# Fitting a nanobody to a PemK/MazF family toxin

Charged and greasy groups lie close together on this PemK/MazF family toxin, from a type II toxin-antitoxin system of Betaproteobacteria. A binder has to cover leucines and prolines while accommodating nearby arginines, lysines and serines, which are costly to strip of water unless they find new partners. All structures and binding effects here are computed estimates that only experiments could confirm.

The target sequence: MYEAGSIVLIPFPFSDLSSSKRRPVLMLTTADARNDFIAMPLTSKPQPSPSLALTAGPLPEGGHLPLASWIKTDTAFSLSTTQVIKTLGRISEENRIYCVQQFCRYLRQGR

The starting nanobody: QVQLVESGGGLVQSGDSLRLSCTASGRTSNILLMGWYRQAPGKRRELVADITSGGDTDYADSVKGRFTISRDNTKDTVYLQMNSLKPEDTAVYYCNALTWETMEDYWGKGTQVTVSS

Predicted structure:
């Protein structure tokens, strides 16, 4: 069972390409009845606002990141749990809610 | 970048054990995940086991209970202990590393494991 706030690896691109790379994403939501969830991308490149910085090392609800990372809180997309390769860890509920709030704020402002 | 060198393959009999090693060099501090894949003739490359930078492991169902992946962070080395080997385990075994900074996969050249009955 995949919990909201989990950081997971997915194939990228999401197509049926014979060779695909893996990318980390944050699960903003758990899966719905059709096994879909809303995700935000992570990157190792420093990001301006809106974003959330994660420090290297242990994550609050389990797992570990080798380097500092940023969640891009201006970007969200839908994925299926069938695409999840591996769970890397989980951020705090406080930080998950922060990411949701940043995305909503971004949308309301229009830019 | 990251270079991966496997060792420890060979020819063994059914029921034997082998230990594979993979040593990473280059920008190894940004490695998120290391693991072992295998490819038998005429088959697709498949995951055998992997281990995260935090020490979390996963295994293919076909090897659970027989294979153990471990990591020595001081040597940037992962090991695959393969016990109770079966002819079905015959394949080329490849080391893989996923780097966090670039999100790129790196692959070793592979090491042959052959299990005779």
């Amino acid at each position: 069972m995949y919990e909201a706030g989990s950081i997971v690896l997915i194939p990228f691109p999401f197509s049926d390409l014979s060779s695909s790379k893996r990318r980390p994403v944050l699960m903003l939501t758990t899966a719905d009845a059709r096994n879909d969830f809303i995700a935000m991308p992570l990157t190792s490149k420093p990001q301006p606002s809106p974003s959330l910085a994660l420090t290297a090392g242990p994550l609050p609800e389990g797992g570990h990141l080798p380097l500092a990372s940023w969640i891009k809180t201006d970007t969200a997309f839908s994925l299926s749990t069938t695409q999840v390769i591996k769970t890397l860890g989980r951020i705090s509920e406080e930080n998950r809610i922060y990411c949701v709030q940043q995305f909503c704020r971004y949308l309301r402002q229009g830019r | 970048q990251v270079q991966l060198v496997e060792s420890g393959g060979g020819l063994v009999q059914s029921g034997d054990s082998l230990r594979l090693s993979c040593t990473a060099s280059g920008r190894t501090s940004n490695i998120l995940l290391m693991g072992w894949y295998r490819q038998a003739p005429g088959k697709r490359r498949e995951l055998v086991a992997d281990i995260t930078s935090g020490g979390d492991t996963d295994y293919a169902d076909s090897v659970k209970g027989r294979f153990t992946i471990s990591r020595d962070n001081t040597k940037d080395t992962v090991y695959l202990q393969m016990n109770s080997l079966k002819p079905e385990d015959t394949a080329v075994y490849y080391c893989n590393a996923l780097t966090w900074e670039t999100m790129e996969d790196y692959w070793g050249k592979g090491t042959q494991v052959t299990v005779s009955s």

Numbering runs sequentially along each chain and follows no antibody scheme. Target residues are labelled as such, and all others belong to the binder. Each mutant is made from, and compared with, the best design so far, called the parent sequence.

## Target L67 and the R22 strand

Looking at N30S, the predicted binding verdict is favorable. In CDR1, serine rests against target L67 just as asparagine does, while E104 in CDR3 gains a salt bridge to target K21. The smaller side chain may let the binder settle differently, though the local contact does not explain the gain. S30 enters the parent sequence.

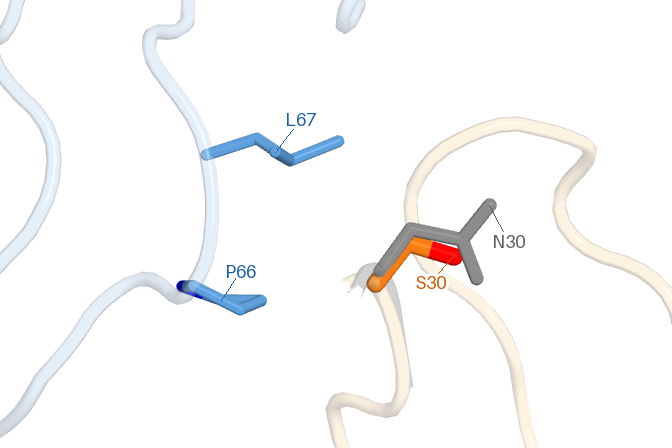
N30S near target P66 and L67, with the old side chain gray, the new one orange and target residues blue. Here and below, any dashes link polar atoms that lie close in one sampled model; the text goes by what most predictions agree on, which may be fewer bonds.

The next mutant tries L98H, and modelled binding drops. Leucine in CDR3 lies against target L9 and R22. Histidine keeps R22 and hydrogen-bonds to its backbone, but gives up L9, and E101 loses its backbone hydrogen bond to target S44. The new polar bond apparently cannot repay these losses.

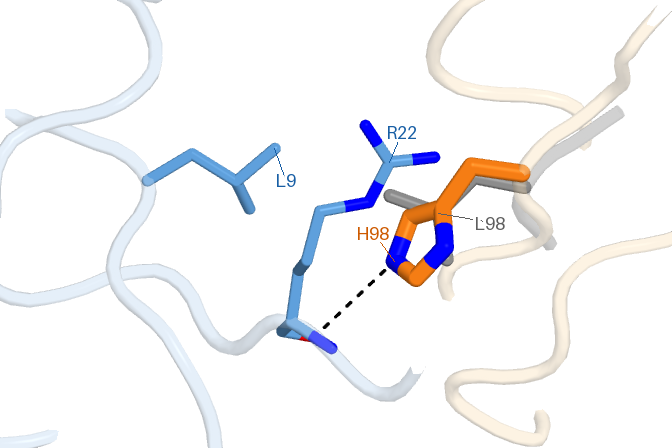
L98H beside target L9 and R22.

For S29T with G54M, predicted affinity is far below the parent's. S29 in CDR1 only grazes target P66, and G54 in CDR2 only grazes target H64, yet the mutant has no reliable bound arrangement. Glycine may supply a backbone shape or clearance that methionine cannot, although either replacement could be responsible.

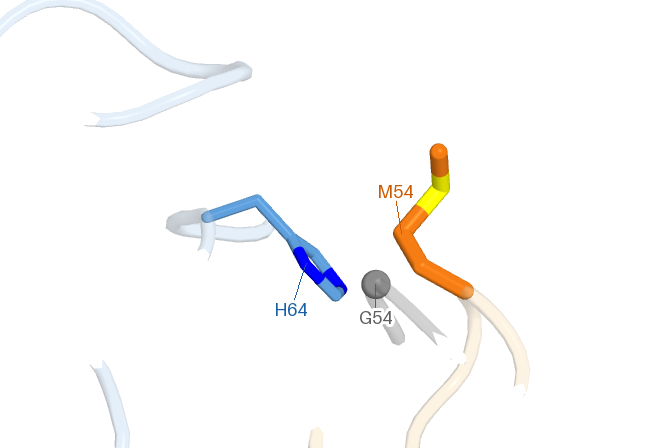
G54M beside target H64.

With I31L and L98I, the binder is expected to bind less tightly. Position 31 still skims target P66. Isoleucine at 98 keeps target R22 but misses target L9, which L32 picks up. The N96 hydrogen bond to target R22 and the E104 salt bridge also disappear. Since isoleucine branches closer to the backbone than leucine, shape may matter here as much as greasiness.

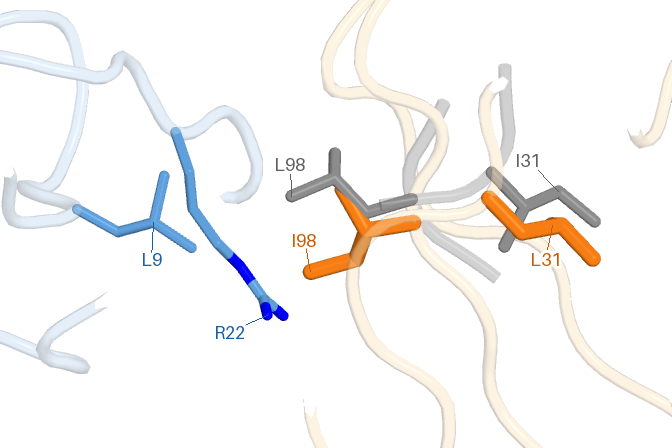
L98I and I31L, with target L9 and R22.

For G54S and D105G together, the computed verdict is strongly unfavorable, and no dependable complex emerges. Glycine at 105 removes the CDR3 carboxylate that pairs with target R22. That is a plausible cause, but the glycine near target H64 changes too.

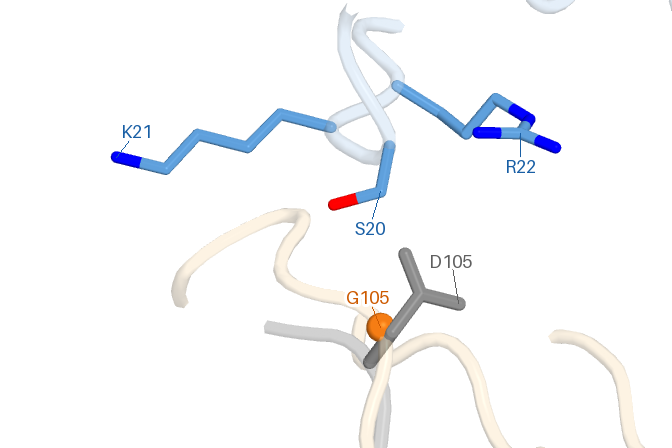
D105G near target S20, K21 and R22.

## The target loop from H64 to L67

When S53R is tried, binding falls in the model. This CDR2 serine hydrogen-bonds to target H64, whereas arginine merely leans on it. W100 gains contact with target L88, but the short hydroxyl's bond seems to be worth more.

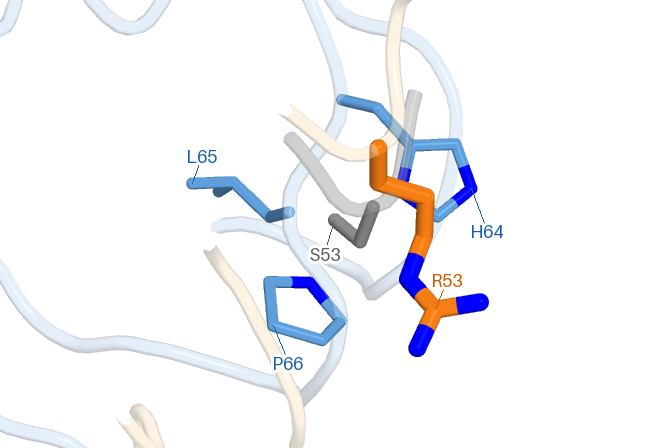
S53R beside target H64, L65 and P66.

The mutant carrying L32N and G54I has much lower predicted affinity and cannot be placed with confidence. L32 in CDR1 covers target P66 and L88, a nonpolar patch poorly suited to asparagine's amide. Isoleucine at 54 could also strain or crowd CDR2.

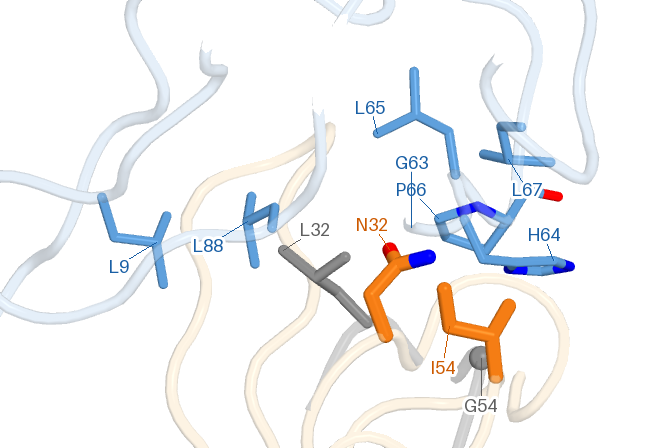
L32N and G54I laid onto the earlier pose, near target L9, H64, P66 and L88.

With S30D, binding is expected to weaken. Aspartate still touches target L67, and E101 gains contact with target S44, but W100 loses its packing on that serine, as does D50 on target K86. A charge beside leucine may be harder to accommodate than the neutral serine or asparagine.

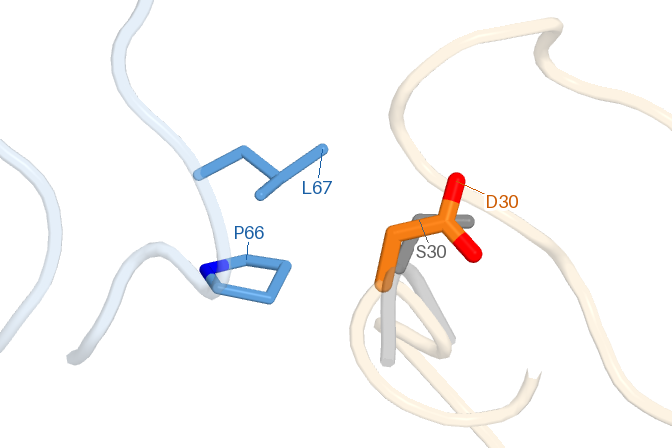
S30D near target P66 and L67.

Looking at S29Q with E104T, the predicted verdict is neutral, and the parent sequence stays. Position 29 remains barely in reach of target P66. Threonine gives up the salt bridge to target K21, and D50 packs less on target K86. The K21 bridge therefore looks dispensable, as exposed ion pairs often are.

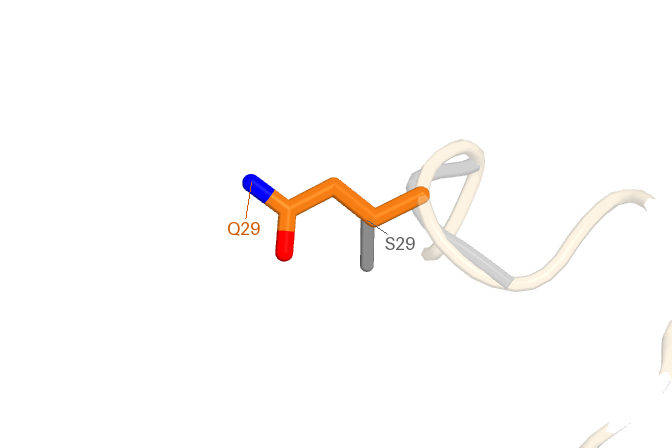
S29Q, with no target residue close enough to draw.

## CDR3 along target S44

Trying E101S with E104K raises modelled binding. The backbone hydrogen bond to target S44 passes from position 101 to W100, leaving S101 only lightly touching the target. K104 forfeits the bridge to target K21 and just brushes target S20, while D50 loses packing on target K86. A better-seated CDR3 may explain the gain, though neither replacement is isolated. Both are carried forward.

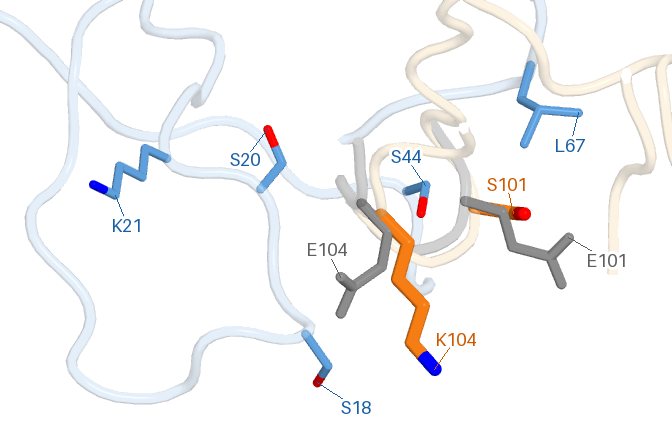
E101S and E104K near target S20, K21, S44 and L67.

For M34V with W100Y, predicted affinity is higher than the parent's. Position 34 makes no lasting target contact either way. Tyrosine at 100 retains the hydrogen bonds to target S44 and S69, releases target P24, L42 and T43, and adds packing on target L65 and S69. D50 also packs on target K86 again. The smaller ring may fit this loop better, but valine could help from within the fold. Both join the parent sequence.

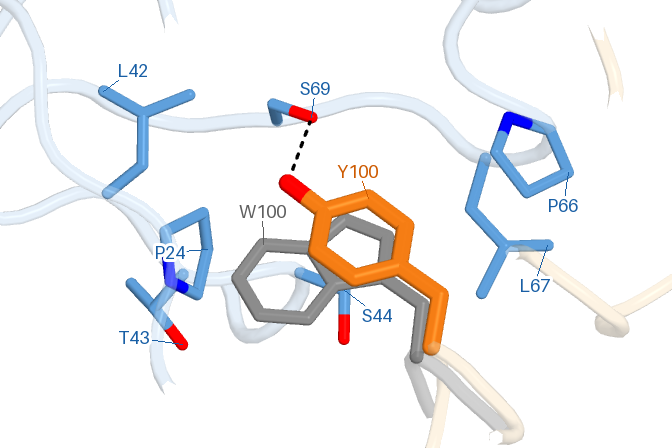
W100Y among target P24, L42, S44, P66, L67 and S69.

## Target K86, R22 and their surroundings

With D58F and M103T, the binder is expected to bind far less tightly, and its placement becomes uncertain. Phenylalanine cannot replace the salt bridge from D58 in CDR2 to target K86. Threonine probably lacks methionine's reach from CDR3 to target R23 and P24. Either loss could matter.

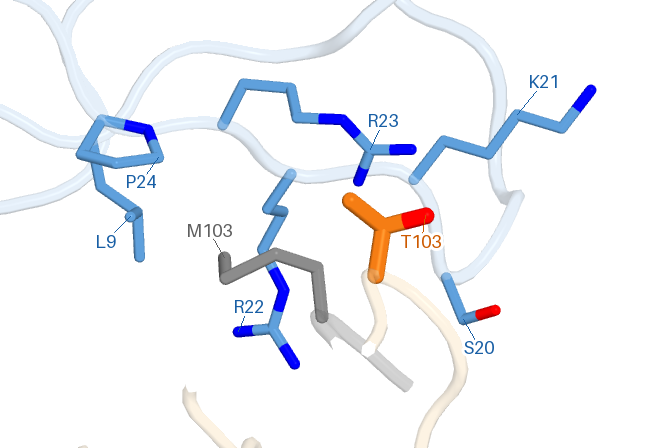
M103T laid onto the earlier pose, near target R22, R23 and P24.

On L98R with D105R, the computed verdict is heavily unfavorable, with no trustworthy complex. The parent meets target R22 with leucine packing and an aspartate salt bridge. Putting positive charges at both positions probably turns attraction into repulsion.

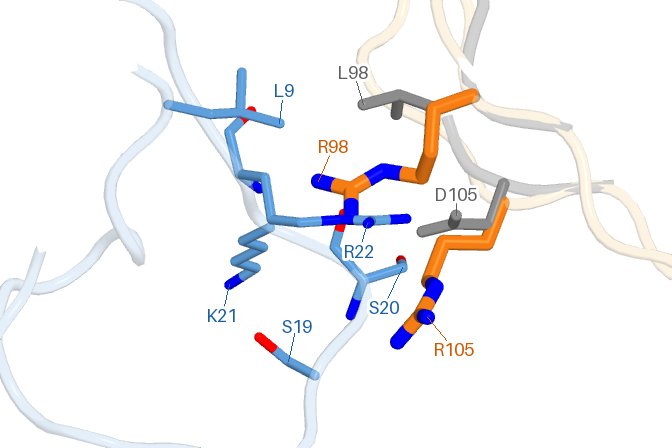
L98R and D105R laid onto the earlier pose, near target L9, S20 and R22.

When L32I is tried, binding holds steady in the model. Isoleucine covers the same target P66 and L88, suggesting that this patch accepts either branching pattern. D56 gains a salt bridge to target K86 and Y100 reaches target P24, without a net benefit. The parent keeps leucine.

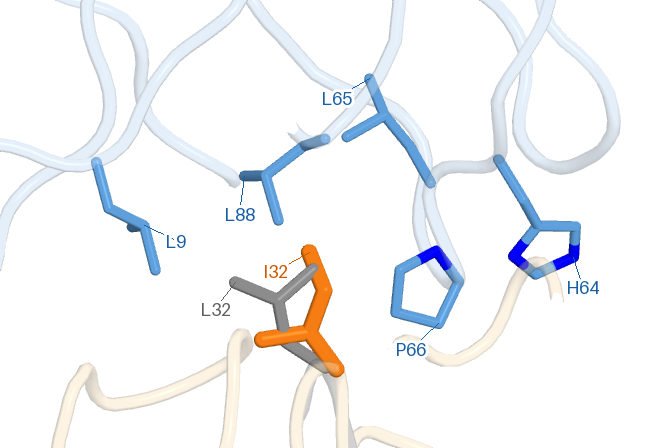
L32I near target L9, P66 and L88.

The mutant with T57Q and N96Y has lower predicted affinity. Tyrosine in CDR3 packs against and hydrogen-bonds to target R22, which asparagine only grazes in this parent. However, position 57 in CDR2 loses its faint contact with target K86, and D50 loses packing there. Gains on one side of the site may be disturbing the other.

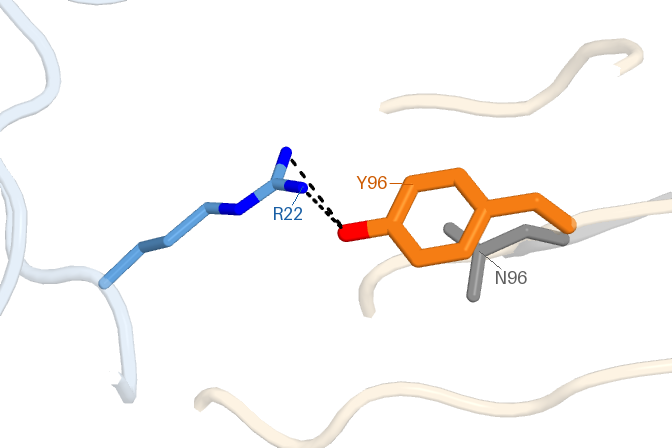
N96Y beside target R22.

With G54Y and L98A, much weaker binding is expected, and no convincing arrangement is found. Alanine is probably too short to span target L9 and R22, while tyrosine adds bulk near target H64. Every replacement of G54 has fared this badly, though always alongside another change.

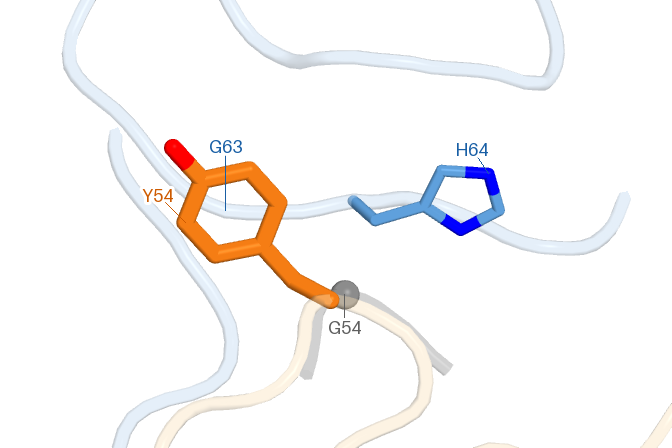
G54Y near target G63 and H64.

Looking at D50W with S53H, the predicted verdict is sharply unfavorable, again without a credible complex. Tryptophan removes a CDR2 salt bridge to target K86. Histidine puts a ring where a small serine bonds to target H64 and touches target P66. Lost pairing and crowding are both plausible causes.

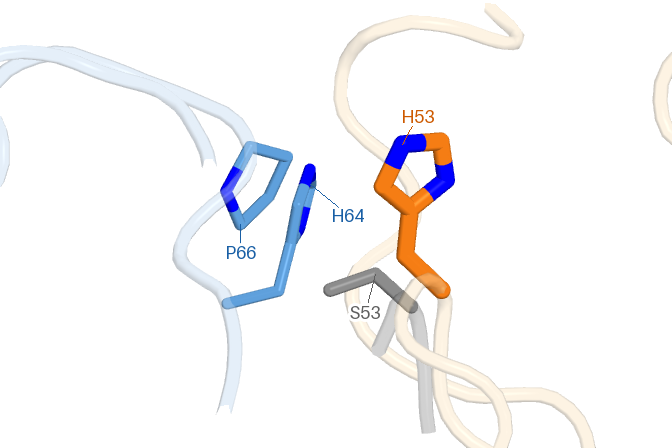
S53H laid onto the earlier pose, beside target H64 and P66.

## The CDR3 tip

Trying Y100W with S101K lowers modelled binding. Tryptophan recovers target P24, L42 and T43, and lysine rests on target L67, but packing on target L65 and the backbone hydrogen bond to target S44 are lost. Tryptophan makes that bond when serine is its neighbor, so the lysine may share responsibility.

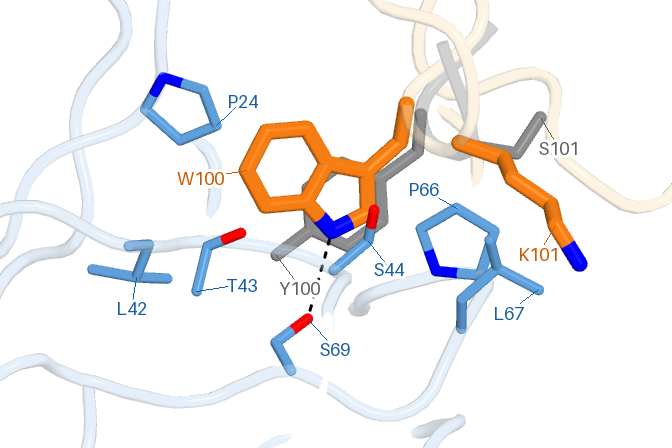
Y100W and S101K near target P24, L42, S44, L67 and S69.

For T99L with T102N, predicted affinity is higher. Neither position holds a steady target contact before or after, so contacts do not explain the gain. The pair flanks Y100 and S101 and might influence the loop's shape. Both replacements are kept.

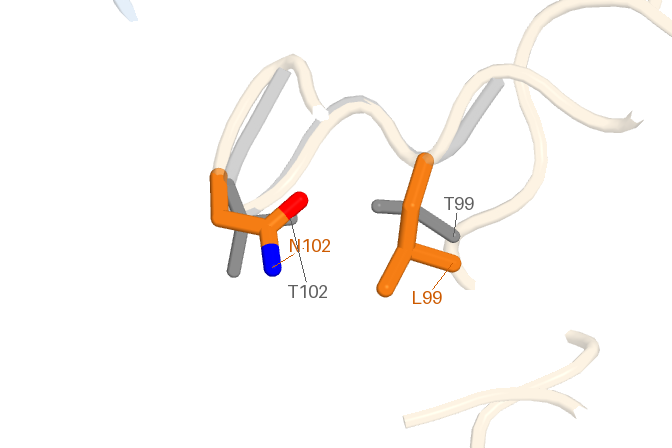
T99L and T102N, with no target residue close enough to draw.

## What this target wants from a binder

That last mutant is the best design overall, with a confidently modelled interface and far better predicted binding than the start. It carries N30S, M34V, T99L, W100Y, E101S, T102N and E104K.

The final sequence: QVQLVESGGGLVQSGDSLRLSCTASGRTSSILLVGWYRQAPGKRRELVADITSGGDTDYADSVKGRFTISRDNTKDTVYLQMNSLKPEDTAVYYCNALLYSNMKDYWGKGTQVTVSS

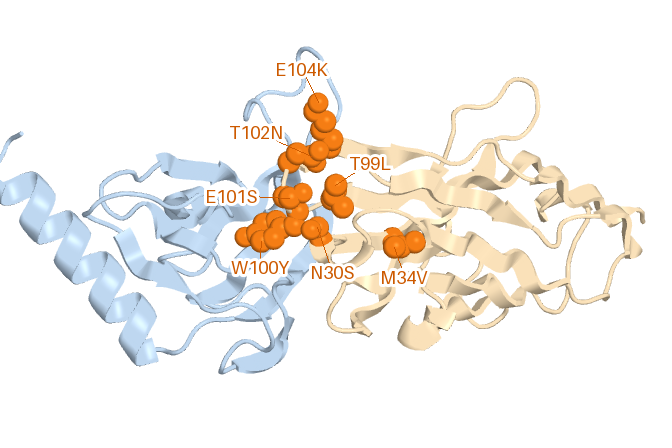
The final complex, with the target pale blue, the binder pale orange and side chains that differ from the start as orange spheres.

The predictions favor an aromatic residue at 100 that lies along target L65 to L67 and hydrogen-bonds to target S44 and S69, with tyrosine followed by serine in the best design. Nonpolar side chains suit the neighboring surface: leucine at 98 for target L9 and R22, leucine or isoleucine at 32 for target P66 and L88, and methionine at 103 for target R23 and P24.

They also favor keeping acids at the basic sites, although these are only tested in paired replacements. D50 and D58 pair with target K86, which L33 and T52 pack against, and D105 pairs with target R22, supported by N96. Small residues suit the loop edge, with serine at 30 and 53 and, less certainly, glycine at 54.

The models argue against an acid at 30, bulk at 53 or 54, replacing L98, and crowding target R22 with positive charge. A salt bridge to target K21 appears optional, and extra contacts count for little when they displace the ones that seat the binder.